Engineer: The target is a helix-turn-helix type 11 domain-containing protein from Bacillales: MTKLSPRLVEEVTKVAVQAAIEYLEKQEKAKKKNKVDRRLRNIKLLLRNYRSLKKHCEGLKEDIIELDEALALDEFNTDTLAIESIKKSKKRTIAMIRFVDQMLEVYRIMCEVSGKEEDRRRYRAVYLLYISEQKIGAEKIARALSTNLRTVYKDVDNASKALAVLVFGIDSIRFAD

The starting design is a 67-residue minibinder: SYKAFDNMTDEQEKALQKFIKEAEKELKEAKESGDPKKFKRVVWKLLIKLTELIKTNFPEVLKKIDQ

Modelled complex:
């Protein structure tokens, strides 16, 4: 309350995301639920294929793909994600993985900055299940995080919803309730 | 409410304030453009810049170091 510093970091994060949500929410209010469902499907498909896409890019120079080029990918602006089509182009695969890696890092930082153990556990769960080099099953994740299987699935679902907003849905989801 | 930001140095605070000022300007310009795709790209770029600012100027947040 009397401290300016925590508010400044929270405000910058909220300003960037909140402004995007408010501006774009007005334009797409009537289609919001249907878009949320498709985006959740797309992020789950992307996460399930993350390791395959990452391996497909192995040995390629990701610094060749500029951030603006990755952000302009049609796949992030359509309702249907086509993993097989992306894999036919090494350039598009690299661009997609670069963008996804950036948004995963954004999500990690947001979870760390929040200071809430629940947020950090959500990131760890989705990371271990889909992102880490060695895949780790949900029961092992539950033991590693000192929690139960039901909570691991809830953590992954909640993380997936947040990532769906970051990757596909900045324009249509209210951030942080 | 987050301890990592309770004890910012002057350099950390100046870096954050500079980012906030630039972010507000870029978001305003993107909003006035009336182009939702441009606005979305600006938001993504600002989120990425913020993570880089935190990594560079607030490494203790990422290590969970008590200051």
């Amino acid at each position: 309350m009397t401290k300016l510093s925590p508010r400044l970091v929270e405000e910058v994060t909220k300003v960037a995301v909140q402004a995007a949500i408010e501006y774009l929410e007005k334009q797409e209010k009537a289609k919001k639920k249907n878009k949320v469902d498709r985006r959740l499907r797309n992020i789950k498909l992307l996460l399930r294929n993350y390791r395959s896409l990452k391996k497909h890019c192995e040995g390629l120079k990701e610094d060749i793909i500029e951030l603006d080029e990755a952000l302009a990918l049609d796949e992030f602006n359509t309702d249907t994600l086509a993993i097989e089509s992306i894999k036919k182009s090494k350039k598009r695969t690299i661009a997609m993985i670069r963008f996804v890696d950036q948004m995963l890092e954004v999500y990690r930082i947001m979870c760390e900055v929040s200071g809430k153990e629940e947020d950090r556990r959500r990131y760890r769960a989705v990371y271990l299940l889909y992102i880490s080099e060695q895949k780790i099953g949900a029961e092992k994740i539950a033991r590693a995080l000192s929690t139960n299987l039901r909570t691991v699935y809830k953590d992954v679902d909640n993380a997936s919803k947040a990532l769906a907003v970051l990757v596909f849905g900045i324009d249509s989801i209210r951030f942080a309730d | 409410s987050y301890k990592a930001f309770d004890n910012m140095t002057d350099e950390q605070e100046k870096a954050l304030q500079k980012f906030i000022k630039e972010a507000e300007k870029e978001l305003k310009e993107a909003k006035e453009s009336g182009d939702p795709k441009k606005f979305k790209r600006v938001v993504w770029k600002l989120l990425i810049k913020l993570t880089e600012l935190i990594k560079t100027n607030f490494p203790e947040v990422l290590k969970k170091i008590d200051q």

What does the site look like?

Analyst: It is largely helical and hydrophobic. The binder's first helix lies against target Leu8, Val12 and Val15. Its second sets Trp44, Leu47 and Ile48 against a surface including target Leu71, Met103 and Val106, while binder Lys45 and Lys55 form salt bridges with target Asp68 and Glu105. All structures and effects on binding here are computed, not measured.

Engineer: Does the binder with p.Tyr2Met and p.Lys40Met hold more tightly or more loosely than the start?

Analyst: More loosely, by prediction, so the start remains the incumbent. Binder Tyr2 rests on target Val113, and Lys40 hydrogen-bonds to target Asn77 and touches Ile170. Methionine cannot replace that bond, but the variant has no reliable placement, so the cause is uncertain.

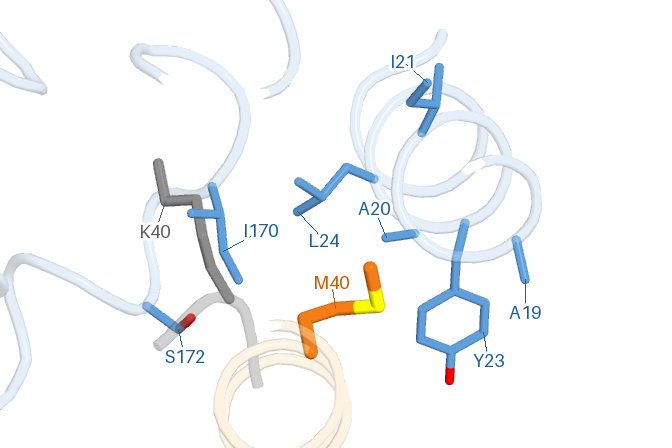
The p.Lys40Met site, with the old side chain gray, the new one orange and target residues, including Ile170 and Ser172, blue. The close-ups each come from a single predicted structure, whose polar contacts are dashed; the text goes by what most predictions agree on, which may be fewer bonds.

Engineer: Do p.Asp6Trp and p.Met8Thr weaken binding?

Analyst: Yes, they are predicted to. In the binder's opening loop, Asp6 grazes target Ser5 and Met8 leans on it. The variant cannot be positioned with confidence, leaving no new contacts to explain the loss.

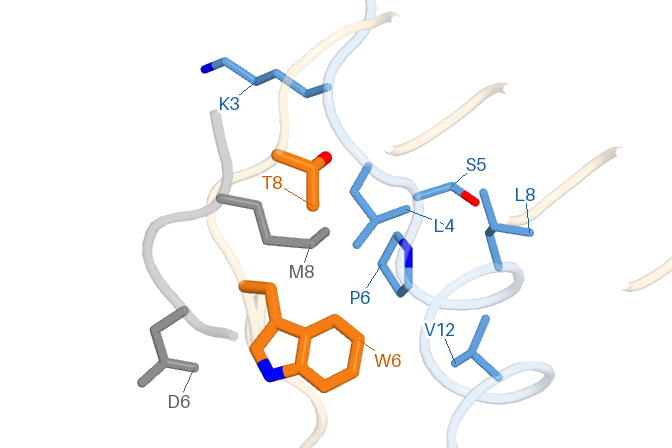
Substitutions p.Asp6Trp and p.Met8Thr, with target Leu4, Ser5 and Leu8.

Engineer: Would p.Lys40Arg with p.Leu62Val make binding worse or better?

Analyst: Better, in the model, and both carry forward. Binder Arg40 keeps target Ile170 and trades the Asn77 hydrogen bond for a salt bridge with Asp171. Binder Val62 meets target Ile109 just as leucine does. Arginine's reach may help, though neither substitution is tested alone.

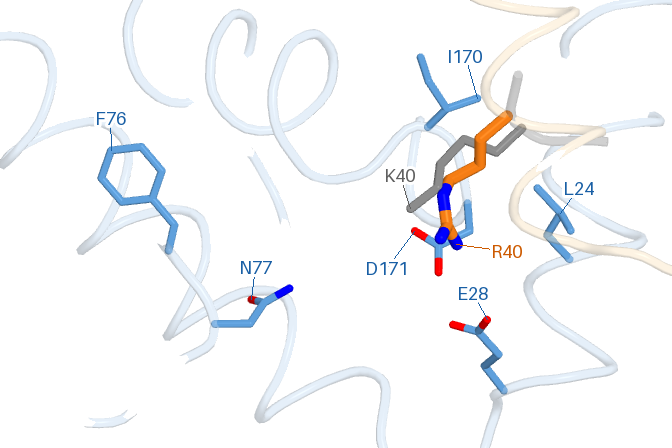
Substitution p.Lys40Arg, with target Asn77, Ile170 and Asp171.

Engineer: Is p.Leu27Asn with p.Phe39Trp an improvement or a regression?

Analyst: A predicted regression. Neither position has a steady target contact in the incumbent, and the new Trp39 only brushes target Phe175. The contacts explain little; asparagine, a poor helix former, might unsettle the binder's fold.

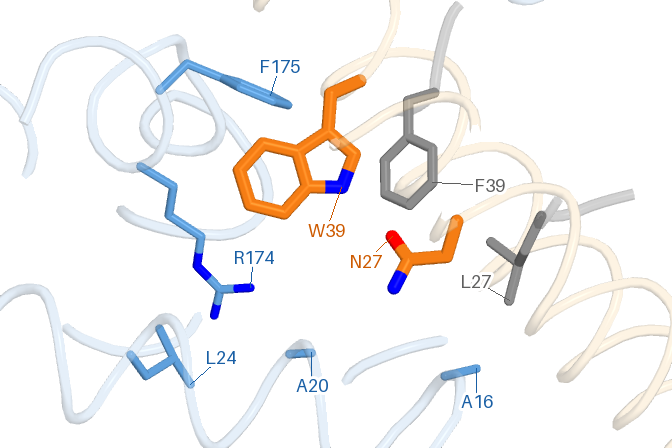
Substitutions p.Leu27Asn and p.Phe39Trp, with target Leu24 and Phe175.

Engineer: Would I regret ordering p.Pro36Arg with p.Val61Met?

Analyst: Not really; computed binding is about the same, and the incumbent stays. Unlike proline, binder Arg36 approaches the target, but near the similarly charged Lys35. Binder Met61 keeps target Val113 and loses Glu112. These changes may be minor or may offset each other.

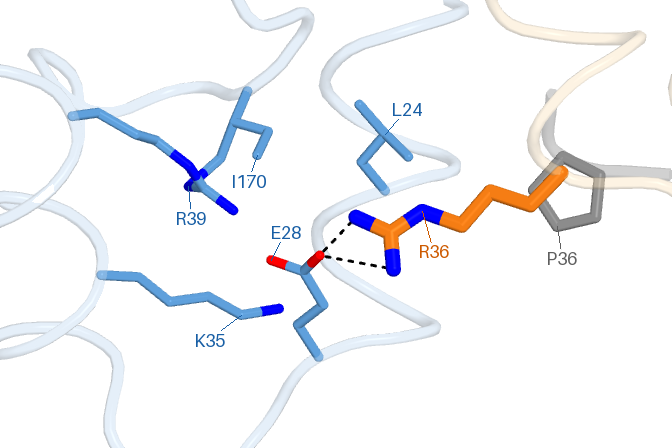
Substitution p.Pro36Arg, with target Lys35 and Arg39.

Engineer: Does the p.Ile65Ser variant bind more tightly or more loosely?

Analyst: More tightly, by prediction, and it becomes the incumbent. In the binder's tail, Ile65 lies against target Arg108, whereas Ser65 hydrogen-bonds to target Glu112. A small hydroxyl side chain plausibly suits this charged patch better than a hydrocarbon.

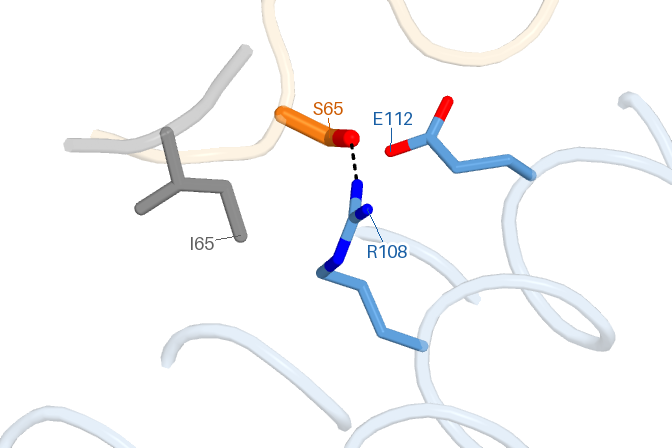
Substitution p.Ile65Ser, with the old binder laid onto the new pose beside target Arg108 and Glu112.

Engineer: Do p.Tyr2Glu and p.Leu47Thr weaken binding?

Analyst: Yes, predicted binding falls sharply. In the incumbent, Tyr2 touches target Thr13 and hydrogen-bonds to Gln18, while binder Leu47 sits against target Ala16 and Val106. No dependable structure emerges for the variant. Shorter, polar threonine probably fills that hydrophobic space poorly, but losing the tyrosine could matter too.

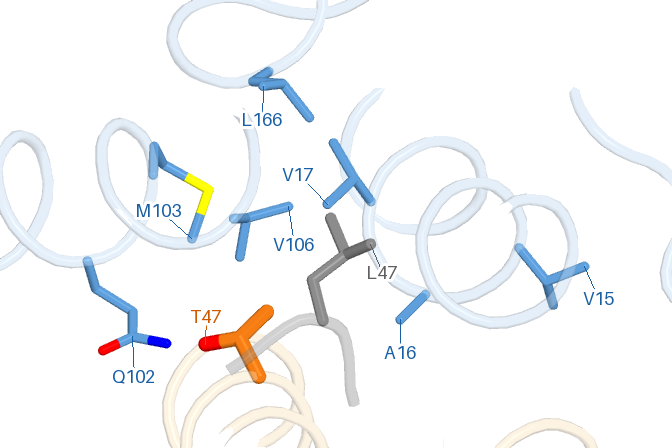
Substitution p.Leu47Thr, with target Ala16 and Val106.

Engineer: Would p.Lys21Glu with p.Pro36Glu make binding worse or better?

Analyst: Better, as modelled, and both are kept. Binder position 21 has no steady target contact either way. Glu36 hydrogen-bonds to the side chain and backbone of target Ser172, where proline has no lasting contact. Those bonds may outweigh repulsion from target Asp171. Nearby, binder Phe39 gains contact with that aspartate, and Arg40 bonds to the backbone of target Ile170.

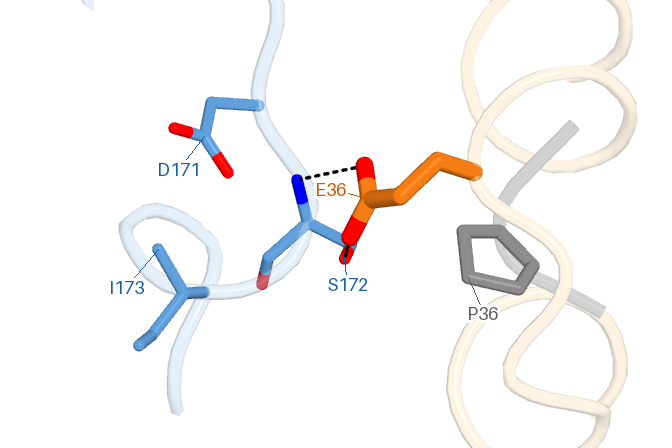
Substitution p.Pro36Glu, with target Asp171 and Ser172.

Engineer: Is p.Ile20Met with p.Arg40Lys an improvement or a regression?

Analyst: A large predicted regression. The binder shifts, and Met20 adds target Leu8 and Val15 to isoleucine's Val12 contact. Binder Lys40 forms a salt bridge with target Asp171 but lacks arginine's hydrogen bonds to Asn77 and the Ile170 backbone. That suggests positive charge alone is insufficient here.

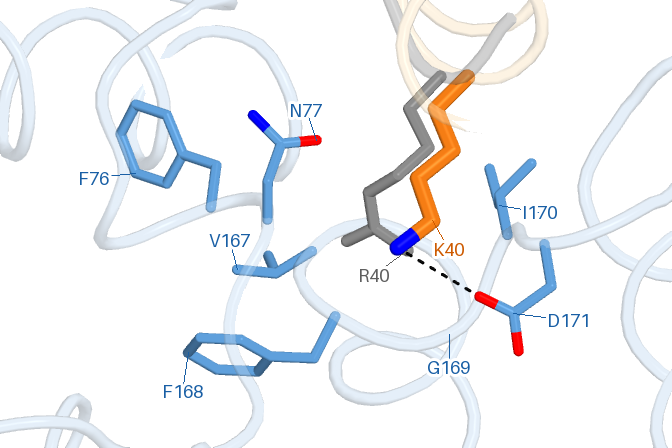
Substitution p.Arg40Lys, with target Asn77, Ile170 and Asp171.

Engineer: Would I regret ordering p.Met8Ile with p.Leu16Trp?

Analyst: Probably; expected binding is far worse. Binder Ile8 loses methionine's contact with target Val9. Trp16 reaches target Val9 and Val12, where leucine has no steady contact, and the binder moves. The bulky ring may make its new contacts by displacing the binder.

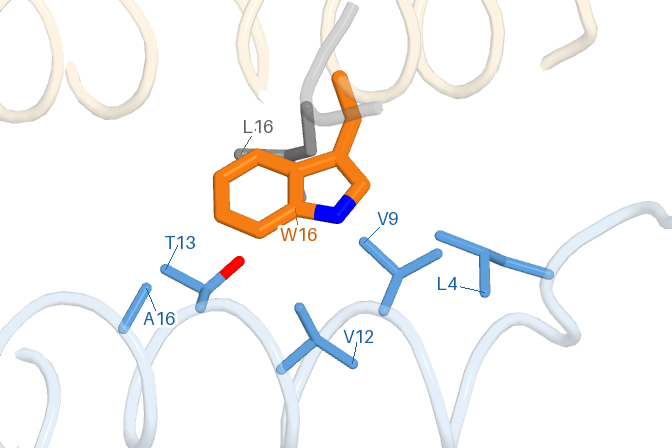
Substitution p.Leu16Trp, with target Val9 and Val12.

Engineer: Does p.Ile20Met with p.Leu50Phe give tighter or looser binding?

Analyst: Tighter, by prediction, making this the incumbent. Binder Met20 keeps target Val12. Leu50 sits against target Ala16 and Val17, while Phe50 only skims Thr13, Ala16 and Ile109, so local contacts do not explain the gain. The helices may settle better, since binder Glu13, Leu27 and Thr51 pick up target Leu4, Val15 and Val106, respectively. Met20 being acceptable here also points toward Lys40 as the trouble in their earlier pairing.

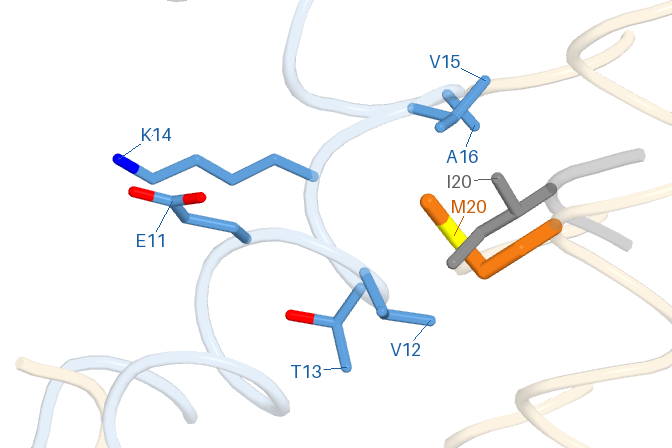
Substitution p.Ile20Met, with target Val12 and Val15.

Engineer: Do p.Asp6Tyr and p.Lys31Met weaken binding?

Analyst: Yes, greatly, in the model. Binder position 6 has no steady target contact before or after. Met31 touches target Phe175 but gives up lysine's salt bridge with Asp177. Binder Glu36 also loses its bonds to target Ser172, and Lys37 its bridge to target Asp74. A hydrophobic contact seems a poor exchange for these polar links.

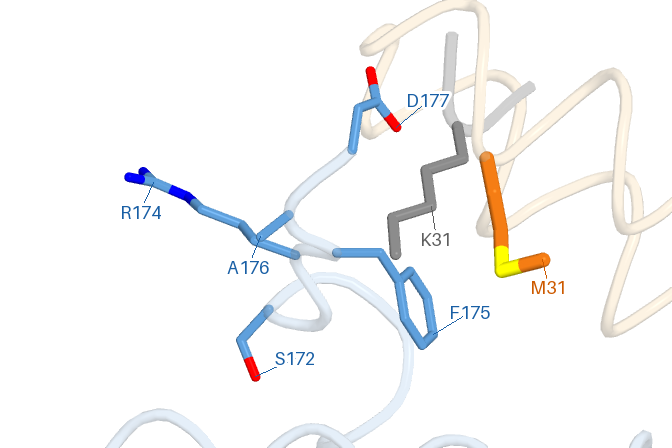
Substitution p.Lys31Met, with target Phe175 and Asp177.

Engineer: Would p.Tyr2Arg with p.Leu16Thr make binding worse or better?

Analyst: Worse, as computed. Binder Tyr2 lies across target Glu10, Val113 and Ser114, whereas arginine meets only Gly115. Binder position 16 touches lightly with either residue. The binder shifts, and its links to target Ser172 and Asp74 again disappear. The tyrosine ring may help hold it in place, though threonine could also disturb the first helix.

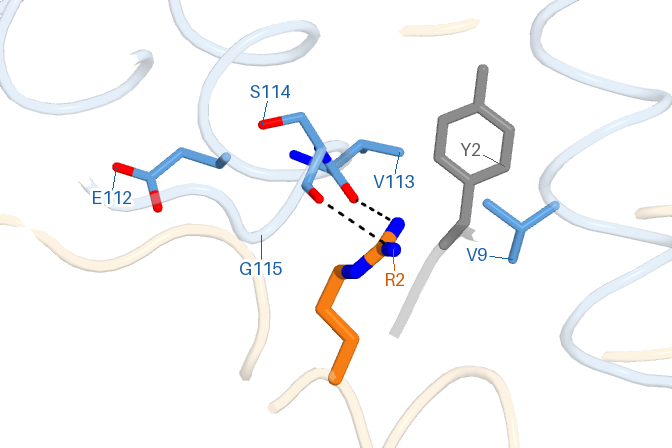
Substitution p.Tyr2Arg, with the old binder laid onto the new pose beside target Val113, Ser114 and Gly115.

Engineer: Is p.Glu36Pro an improvement or a regression?

Analyst: A predicted regression. Proline loses glutamate's hydrogen bonds to target Ser172 and merely grazes Ile173, while binder Phe39 loses target Asp171 and Ser172. This reversal isolates position 36, supporting a role for Glu36 in the earlier gain.

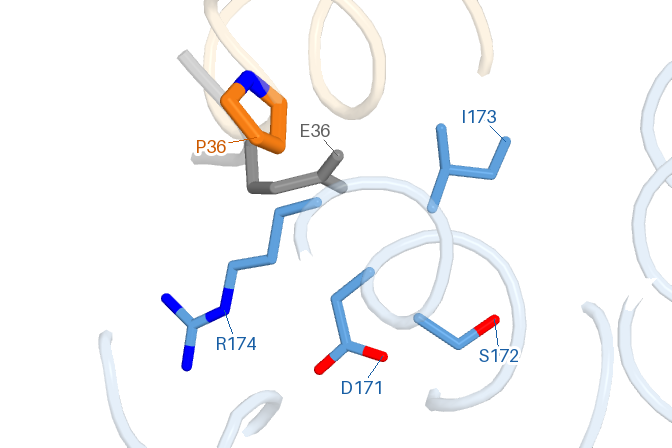
Substitution p.Glu36Pro, with target Ser172 and Ile173.

Engineer: Would I regret ordering p.Phe5Met with p.Phe39Leu?

Analyst: Probably; modelled binding is much weaker. Binder Phe5 covers target Val9 and Val113, but Met5 finds no steady partner. Binder Phe39 nestles against target Ile170, Asp171, Ser172 and Phe175, whereas Leu39 meets target Tyr23 and Leu24 in a shifted complex. Both rings may act as anchors, though their shares cannot be separated.

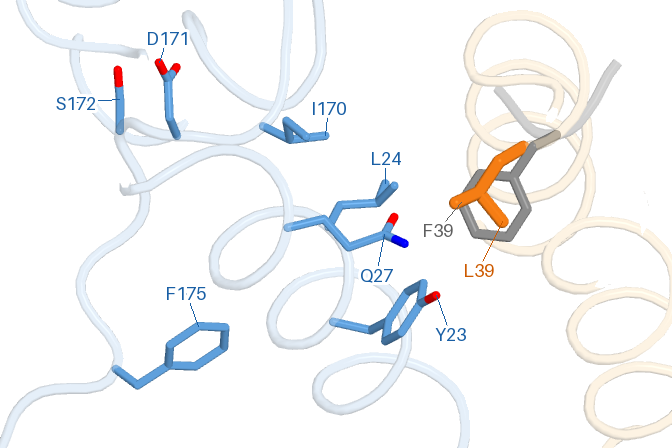
Substitution p.Phe39Leu, with target Tyr23, Leu24, Ile170 and Phe175.

Engineer: Which design is best overall?

Analyst: The one carrying p.Ile20Met, p.Lys21Glu, p.Pro36Glu, p.Lys40Arg, p.Leu50Phe, p.Leu62Val and p.Ile65Ser: SYKAFDNMTDEQEKALQKFMEEAEKELKEAKESGDEKKFRRVVWKLLIKFTELIKTNFPEVVKKSDQ

It is predicted to bind far better than the start, and its interface is modelled with confidence.

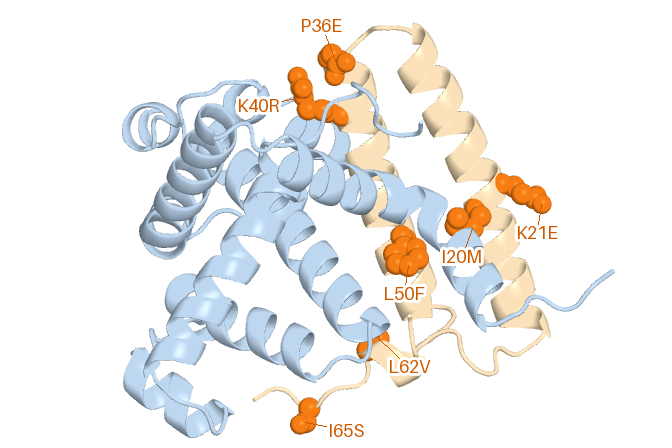
The whole final complex, with the target pale blue, the binder pale orange and side chains that differ from the start as orange spheres.

Engineer: What does this target want from a binder?

Analyst: The predictions favor a hydrophobic center, with binder Trp44, Leu47, Ile48 and Ile54 against the target helix spanning Phe99 to Val113. Of these, only Leu47 is tested. They also favor aromatic Tyr2 and Phe5 near target Val113, and Phe39 on the target's terminal loop.

Around that loop, they favor specific polar partners: binder Glu36 for target Ser172, Arg40 for target Asn77 and the Ile170 backbone, and Lys31 for target Asp177. In the binder's tail, serine is preferred to isoleucine at 65, although its hydrogen bond does not persist in the final model. Only positions 36 and 65 are tested singly, so the other preferences are less certain.

The predictions argue against replacing those aromatic rings, making binder position 47 polar, putting tryptophan at 16, or trading the polar links at 31 and 40 for methionine.